# Designing a minibinder against Varibaculum UPF0237 protein HMPREF1862_00231

A lone tyrosine marked one end of the binding site on the target, the UPF0237 protein HMPREF1862_00231 from Varibaculum. Beside it lay an acidic loop and a face of beta strands rich in threonine and isoleucine.

Target sequence: MKKPGSRNREIAGKERKLKHVKAIMTVTGIDHTGIIAAVSQALAQNQVNITNVSQTLMDEYFTMIMQLEFDENQIGLAQVQVAMAPVEEAERLVIKVQAEELFNAMHKL

Starting 72-residue minibinder: SLERELFEEAKRAFREYLKKRGKDKDYEQLLIQLNEPPKGRIFVIIAAREKGGEKKEFFSKPFKDYKKYLNR

Structure prediction before any mutation:
């Protein structure tokens, strides 16, 4: 929002403004074959890009933290969470998604 | 509360993790959350970004047998 011409309020809602959302998704559960494939496939089917992954195995537990990027004009954060619900059910995982940009808003002030 | 206690303990562990890796810069918290996968193990997950930069650190800490505290 700190671009030159930020006072063009009337245009902002209808123009091709990039609504590029960065989000953090966490995945936890009992480790088994196919977790990453199932999660990644669901993300790709919803045009969500994975830009960073941190995975840890602790005993029988799988934990993974992903940085995601997506065009909010194509899919919203809530819709990404909904898209993960079948994966949670099928793979017995806990998956949570939160927008990184919300945490950064105070940083820019 | 149980959640607060788990978060504070996870934050202490995260600070020690960063110190051991020689990452003594200030970090701003991006996320702290509690995940409860099957079999009664709880994980507190922390994501943070180096203050003034873009470098992120991701961390998870397991807690055994904390499931009983969820019934209080």
């Amino acid at each position: 929002m700190k671009k030159p011409g930020s006072r063009n309020r009337e245009i902002a809602g209808k123009e091709r403004k990039l609504k590029h959302v960065k989000a953090i998704m966490t995945v936890t559960g009992i480790d088994h074959t196919g977790i990453i494939a199932a999660v990644s496939q669901a993300l790709a089917q919803n045009q969500v890009n994975i830009t960073n992954v941190s995975q840890t195995l602790m005993d029988e537990y799988f934990t993974m933290i992903m940085q995601l990027e997506f065009d909010e004009n194509q899919i919203g954060l809530a819709q990404v969470q909904v898209a993960m619900a079948p994966v949670e059910e099928a793979e017995r995982l806990v998956i949570k998604v939160q927008a990184e940009e919300l945490f950064n808003a105070m940083h820019k002030l | 509360s149980l959640e607060r206690e788990l978060f504070e303990e996870a934050k202490r562990a995260f600070r020690e993790y960063l110190k051991k890796r020689g990452k003594d810069k200030d970090y701003e918290q991006l996320l702290i959350q509690l995940n409860e996968p099957p079999k009664g193990r709880i994980f507190v997950i922390i994501a943070a970004r180096e203050k003034g930069g873009e470098k992120k650190e991701f961390f998870s800490k397991p807690f055994k047998d904390y499931k009983k505290y969820l019934n209080r």

The starting binder laid three strands across this face. Each variant was made from the best design so far, called the parent sequence, and compared with it. All structures and binding outcomes were computed predictions, not measurements.

## 1. Phe58Leu

Phe58, on the binder's third strand, rested against target Ser54 and Ile65. With Phe58Leu, binding was expected to decrease relative to the parent sequence. The variant could not be placed reliably on the target, perhaps because leucine covered less of the strand surface than the flat ring had.

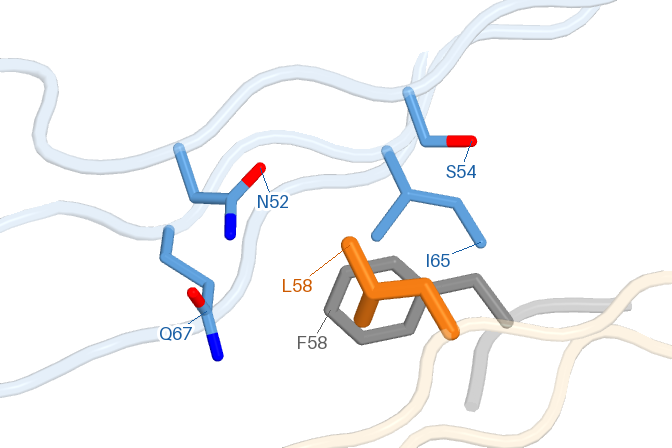
Binder Phe58Leu, with the old side chain in gray, the new one in orange, and target Asn52, Ser54, Ile65 and Gln67 in blue. In every panel, a dashed line is a polar contact in that particular model; a bond that most other predictions lack is treated as absent in the text.

## 2. Gln29Leu

Gln29, on the binder's first strand, had no consistent contact with the target. The model suggested that Gln29Leu left affinity higher than before, and this became the parent sequence.

Leu29 nestled against Phe103, His107 and Leu109 in the target's C-terminal tail. Binder Lys11 and Phe14 also reached target Leu109, and Lys11 hydrogen-bonded to the backbone of target Lys108, while binder Lys39 lost target Ile30. The leucine probably gave the tail's nonpolar side chains a place to settle beside the binder's helix.

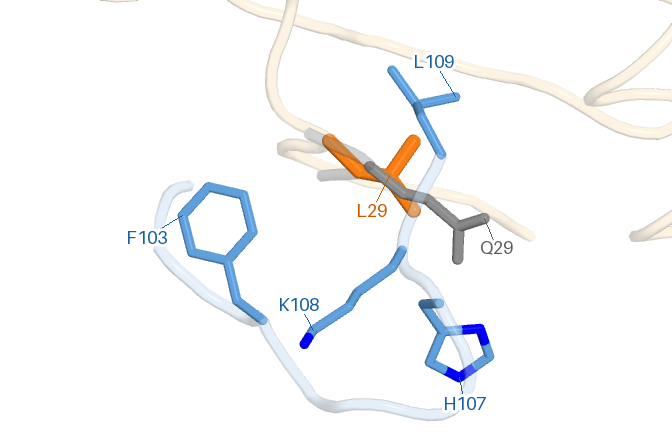
Binder Gln29Leu with target Phe103, His107, Lys108 and Leu109.

## 3. Lys11Glu + Lys39Tyr + Lys56Ala

Binder Lys11 touched target His107 and Leu109 and bonded to the Lys108 backbone. Binder Lys39 hydrogen-bonded through the backbone to target Tyr61, and binder Lys56 had a hydrogen bond to target Gln67 and a salt bridge to Glu100. With all three replaced, predicted affinity decreased relative to the parent sequence.

No dependable bound arrangement emerged. Losing polar contacts and positive charge may have contributed, but the substitutions were not separated.

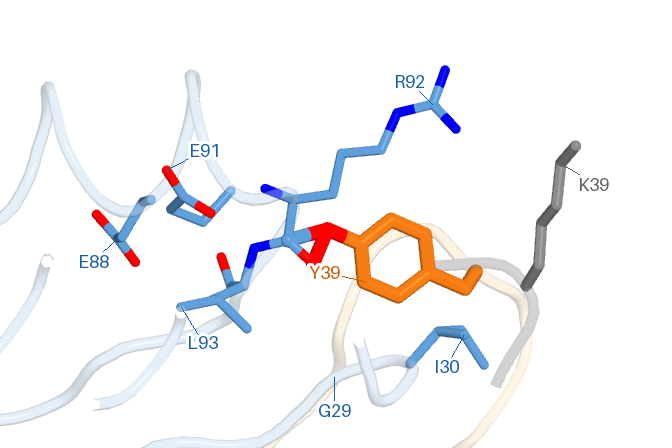
Binder Lys39Tyr with target Gly29, Ile30, Glu88, Glu91, Arg92 and Leu93.

## 4. Leu30Ile

Leu30, on the binder's first strand, lay against target Ile24 and Glu100. Once Leu30Ile was introduced, binding was expected to stay level with the parent sequence, which was retained.

The isoleucine kept only the Glu100 contact. Binder Leu29 lost target Phe103, while binder Lys39 regained target Ile30, so the small shifts may have cancelled out.

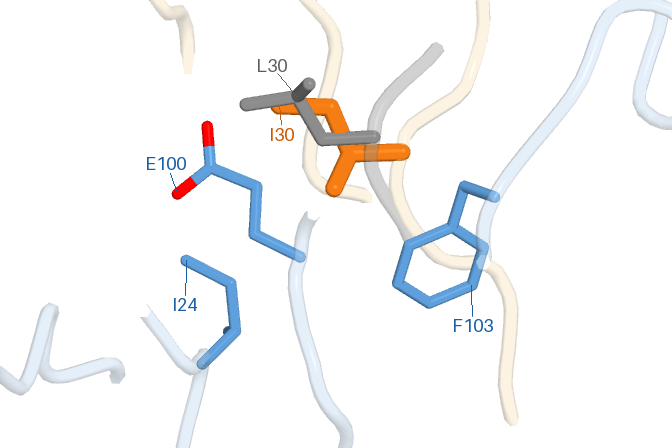
Binder Leu30Ile with target Ile24, Glu100 and Phe103.

## 5. Gln33Glu + Ala47Gln + Ala48Phe

Binder Gln33 hydrogen-bonded to target Thr26 and leaned on Lys96. On the binder's second strand, Ala47 and Ala48 grazed target Ile24 and Leu109, respectively. The model suggested that these substitutions left affinity far lower than before.

The binder's position became uncertain. Glutamate lacks glutamine's hydrogen-bond donor, and the larger replacements for alanine may have crowded their surroundings.

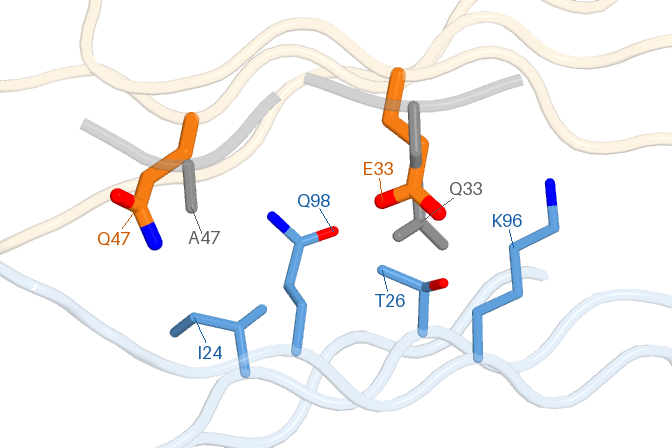
Binder Gln33Glu + Ala47Gln with target Ile24, Thr26, Lys96 and Gln98.

## 6. Phe58Leu

This substitution recurred in the Leu29 background, where binder Phe58 touched target Asn52, Ser54 and Ile65. Predicted affinity decreased relative to the parent sequence. Again there was no convincing complex, suggesting that the ring mattered even with the target's tail engaged.

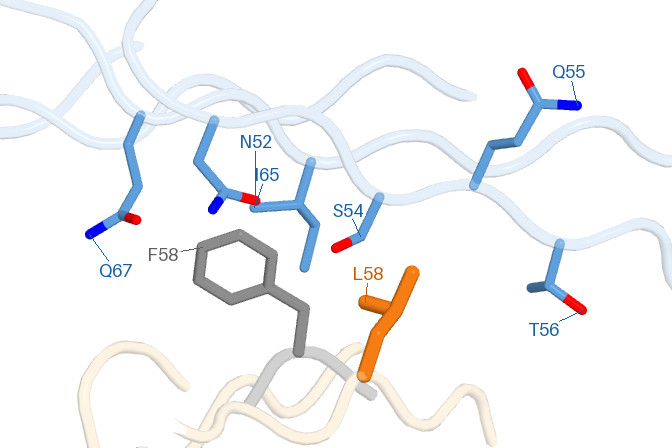
Binder Phe58Leu with target Asn52, Ser54, Gln55, Thr56, Ile65 and Gln67.

## 7. Phe7Tyr + Glu36Ala + Ala47Glu

Phe7, in the binder's first helix, contacted target His107, while binder Glu36 and Ala47 just brushed target Val94 and Ile24, respectively. With this variant, binding was expected to fall far below that of the parent sequence.

No trustworthy interface was obtained. As in variant 5, a longer polar residue at binder position 47 may have been ill suited to the nonpolar target Ile24, although neither variant isolated that change.

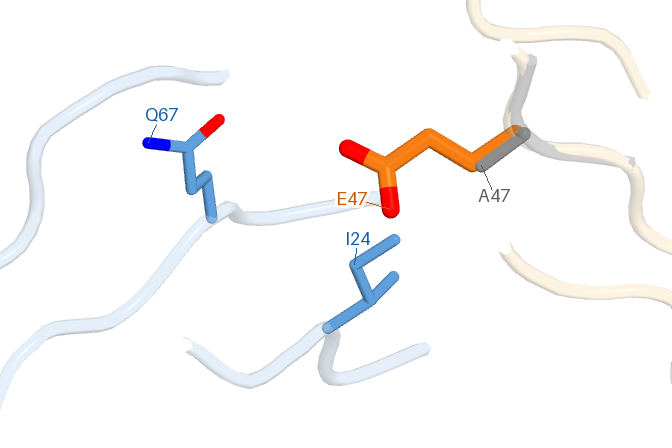
Binder Ala47Glu, overlaid on the earlier design's pose, with target Ile24 and Gln67.

## 8. Phe14Leu

Phe14, in the same binder helix, lay against target Leu109. The model suggested that Phe14Leu left affinity lower than before. The variant had no well-defined placement, and the smaller side chain may have given less support to the target's tail or to the binder's own fold.

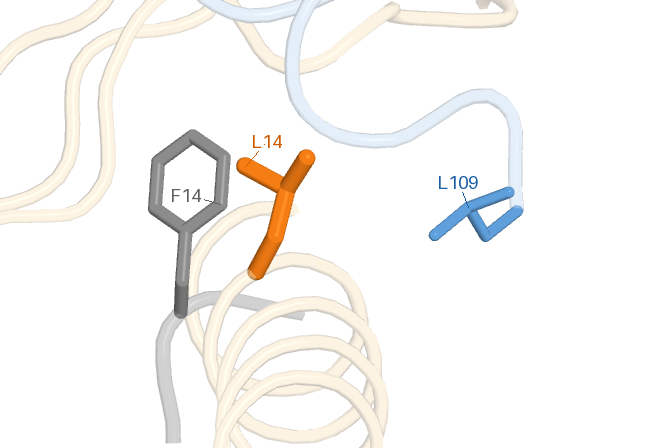
Binder Phe14Leu with target Leu109.

## 9. Pro37Ile

Pro37, late in the binder's first strand, sat against target Thr28, Gly29 and Tyr61. With Pro37Ile on the binder, predicted affinity matched the parent sequence, and the substitution was not kept.

Isoleucine preserved those contacts and added target Val94, but binder Arg41 lost its salt bridge to target Asp59, possibly offsetting the extra packing.

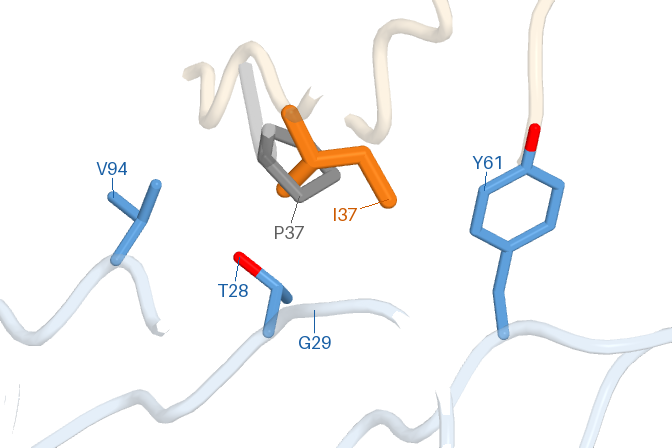
Binder Pro37Ile with target Thr28, Gly29, Tyr61 and Val94.

## 10. Tyr17Arg + Arg41Val + Lys56Leu

Binder Tyr17 had no regular target partner. Binder Arg41 paired with target Asp59 and lay on Tyr61, while binder Lys56 bonded to target Gln67 and Glu100. Once all three substitutions were made, binding was expected to increase, and the variant became the parent sequence.

Arg17 likewise made no lasting contact. Val41 stayed on target Tyr61, and Leu56 packed against target Asn52 and Gln67. Binder Phe58 gained target Val53, while binder Leu30 lost target Ile24. Exposed salt bridges often contribute little, so nonpolar packing and valine's preference for strands may have outweighed their loss. No single substitution could be credited.

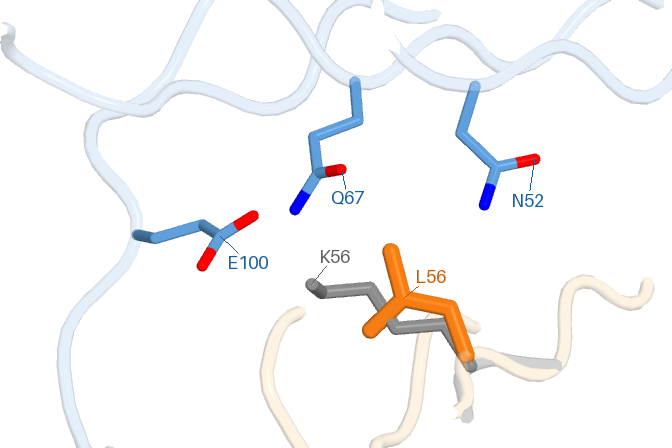
Binder Lys56Leu with target Asn52, Gln67 and Glu100.

## 11. Glu28Arg + Val41Asn + Phe43Pro

Binder Glu28 lacked a stable contact, whereas binder Val41 and Phe43 both leaned on target Tyr61. For this variant, predicted affinity dropped sharply relative to the parent sequence.

Arg28 only skimmed target His107, and Asn41 scarcely reached target Asp59 and Tyr61. Pro43 still touched Tyr61, but contacts with target Gly29, Glu100 and Lys108 were lost elsewhere. Proline lacks a backbone amide hydrogen and may have distorted the second strand, with asparagine further thinning the packing.

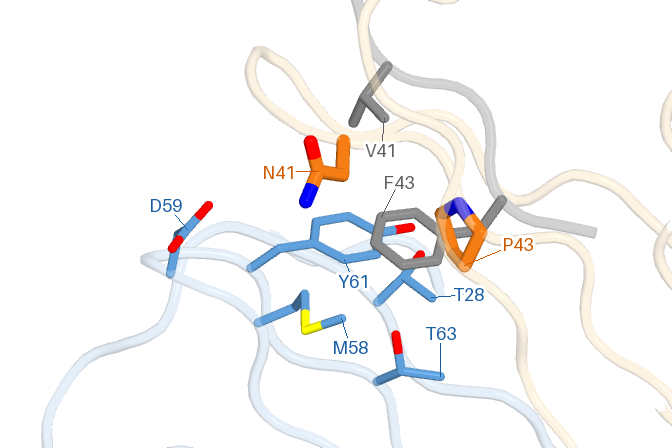
Binder Val41Asn + Phe43Pro with target Thr28, Met58, Asp59, Tyr61 and Thr63.

## 12. Arg15Gln + Leu29Ile

Binder Arg15 lightly touched target Leu109, and binder Leu29 held target Phe103, His107 and Leu109. The model suggested that the pair of substitutions left affinity lower than before.

Neither new residue kept a consistent contact. The bond from binder Lys11 to target Lys108 also disappeared, as did packing against target Asn52 and Glu100. Isoleucine branches closer to the backbone than leucine and may have fitted the tail poorly, though Arg15Gln could have contributed.

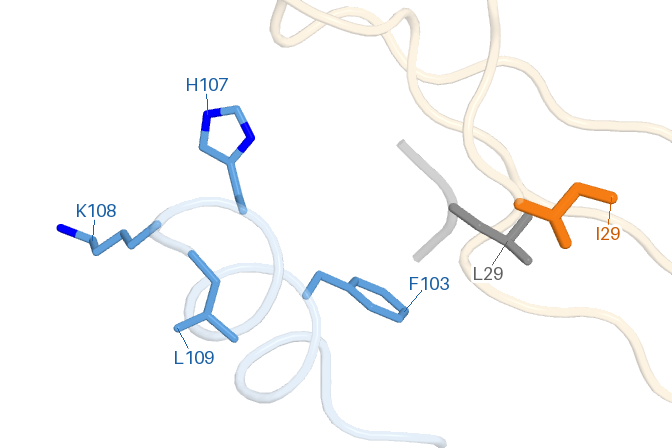
Binder Leu29Ile with target Phe103, His107, Lys108 and Leu109.

## 13. Phe43Trp

Phe43, on the binder's second strand, contacted target Tyr61. With Phe43Trp, binding was expected to decrease relative to the parent sequence.

Tryptophan reached target Met58 and Thr63 as well as Tyr61, but the backbone hydrogen bond between binder Pro38 and that tyrosine was lost. The larger ring may have nudged the backbones out of alignment.

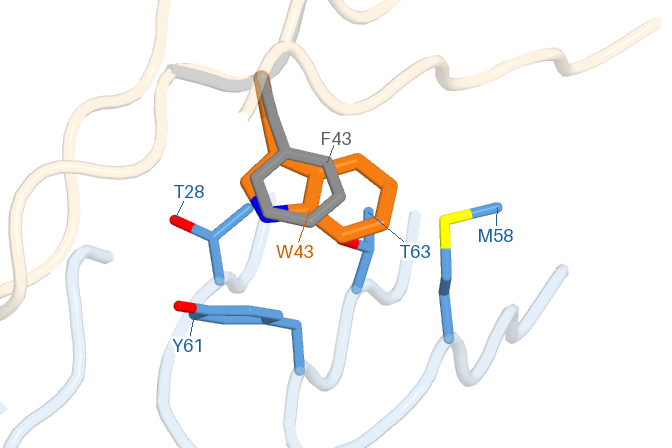
Binder Phe43Trp with target Thr28, Met58, Tyr61 and Thr63.

## 14. Pro37Ala

Binder Pro37 at this stage touched target Gly29 and Tyr61. The model suggested that Pro37Ala left affinity higher than before, and it was carried forward.

Alanine kept only Tyr61. Binder Gln33 and Leu56 also lost their packing against target Thr26 and Asn52, respectively, so the contacts did not explain the gain. Since isoleucine had been neutral here, small size may have mattered as well as release from proline's rigid backbone.

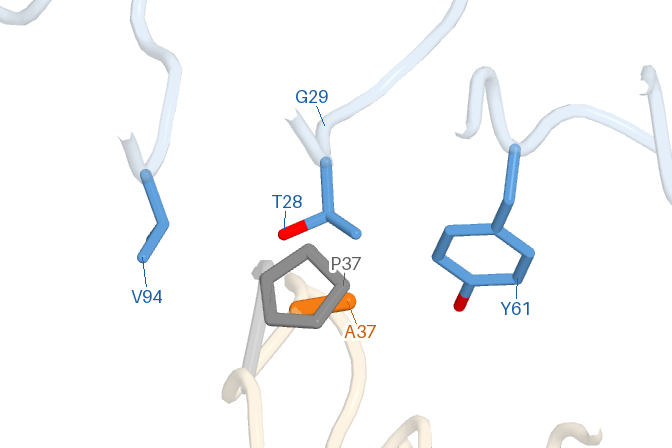
Binder Pro37Ala with target Thr28, Gly29, Tyr61 and Val94.

## 15. Leu30Ile + Lys61Val

Binder Leu30 lay against target Glu100, and Lys61, on the binder's third strand, had no persistent contact. With both substituted, predicted affinity decreased relative to the parent sequence.

The isoleucine touched target Glu100 and Phe103, while the valine found no partner. Binder Ala47 lost target Ile24, and binder Phe58 lost target Val53. An indirect effect of Lys61Val was plausible because Leu30Ile alone had been neutral, although in an earlier background.

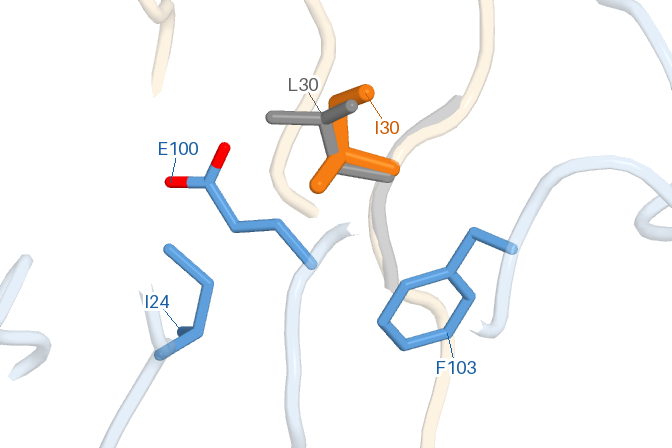
Binder Leu30Ile with target Ile24, Glu100 and Phe103.

## 16. Leu30Ile + Ile45Ala

Binder Leu30 still contacted target Glu100, and Ile45, on the binder's second strand, pressed against target Thr26 and Ile65. With this pair in place, binding was expected to increase, and both substitutions entered the parent sequence.

Binder Ile30 kept target Glu100, Ala45 hardly reached target Thr26 and Ile65, and binder Asn35 lost its contacts with target Thr28 and Lys96. These changes offered no clear explanation. Alanine may have relieved crowding between the sheets, but it was never tried alone.

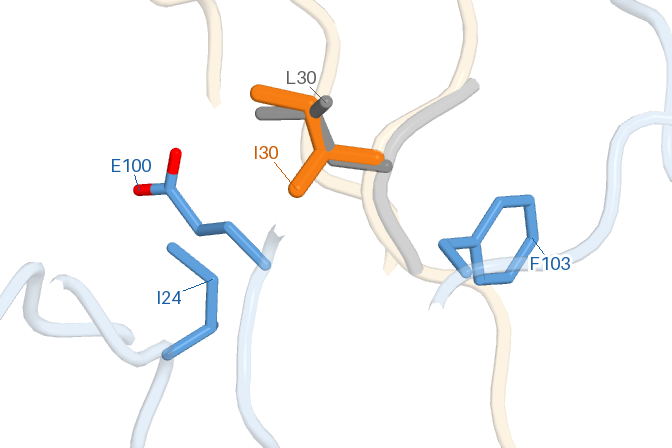
Binder Leu30Ile with target Ile24, Glu100 and Phe103.

## 17. Ala45Arg

Binder Ala45 made only glancing contact with target Thr26 and Ile65. The model suggested that Ala45Arg left affinity lower than before.

Arginine packed against both and hydrogen-bonded to target Thr28 and the backbones of target Val27 and Met64. Binder Gln33 and Ser60 also gained contacts. Burying a bulky positive group without an acidic partner probably cost more than these interactions returned.

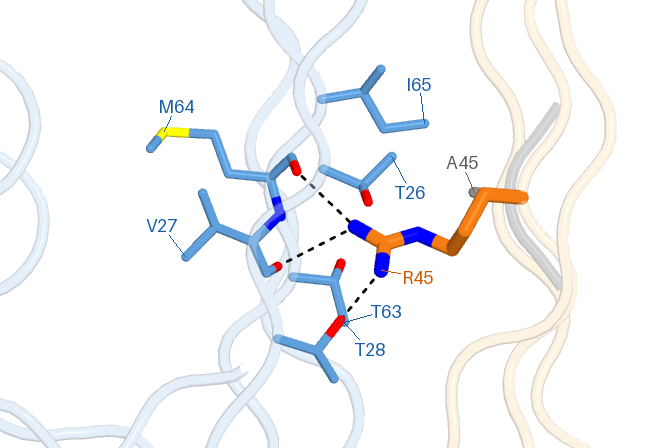
Binder Ala45Arg with target Thr26, Val27, Thr28, Thr63, Met64 and Ile65.

## 18. Leu29Asn

Binder Leu29 sat among target Phe103, His107 and Leu109. With Leu29Asn on the binder, predicted affinity decreased relative to the parent sequence. Asparagine only grazed those residues. Like the original glutamine, it was probably too polar to hold the tail.

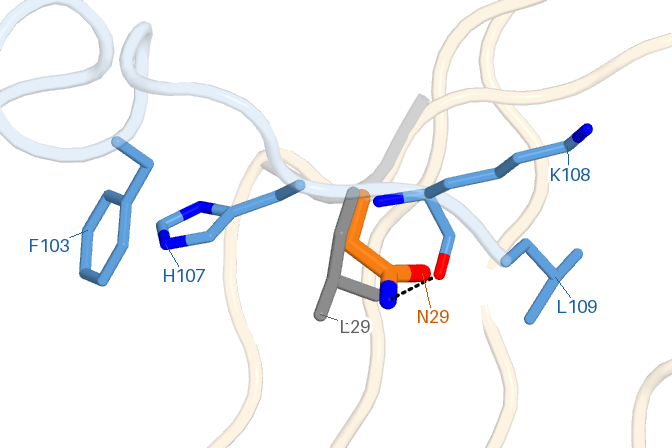
Binder Leu29Asn with target Phe103, His107, Lys108 and Leu109.

## The final design

Variant 16 was the best overall, with a confidently modelled interface and far better predicted binding than the start. It carried Tyr17Arg + Gln29Leu + Leu30Ile + Pro37Ala + Arg41Val + Ile45Ala + Lys56Leu.

Final sequence: SLERELFEEAKRAFRERLKKRGKDKDYELILIQLNEAPKGVIFVAIAAREKGGEKLEFFSKPFKDYKKYLNR

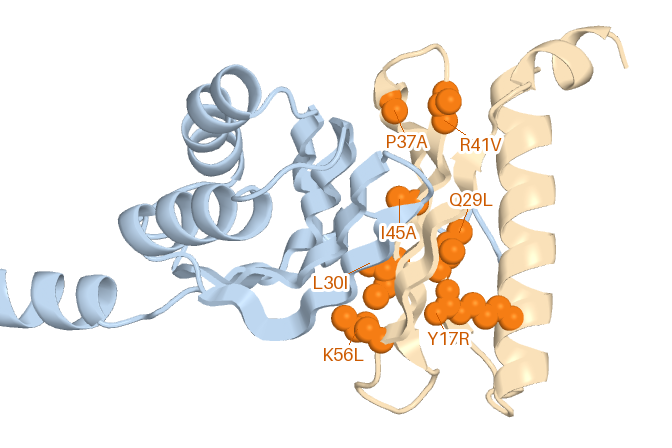
The final complex, with the target in pale blue, the binder in pale orange and side chains that differ from the start as orange spheres.

## What the target wanted from a binder

The predictions favored a nonpolar seat for the target's tail, formed by binder Leu29 and Phe14, with Lys11 bonding to the tail's backbone. On the binder's strands, they favored Phe58 over target Ser54 and Ile65, and Phe43, Val41 and a small Ala37 around target Tyr61. Hydrogen bonds ran from binder Gln33 and Asn35 to target Thr26, and from the backbones of binder Leu34 and Pro38 to target Lys96 and Tyr61. Alanine at binder positions 45 and 47 and leucine at 56 also featured in the best design, although their advantage, like that of Val41, rested largely on combined substitutions.

The predictions disfavored polar residues at binder position 29, leucine at 14 or 58, tryptophan at 43 and arginine at 45. Combined variants also cautioned against isoleucine at 29, proline at 43 and long polar side chains at 47. Overall, they favored side chains of fitting size and polarity over those that merely added contacts.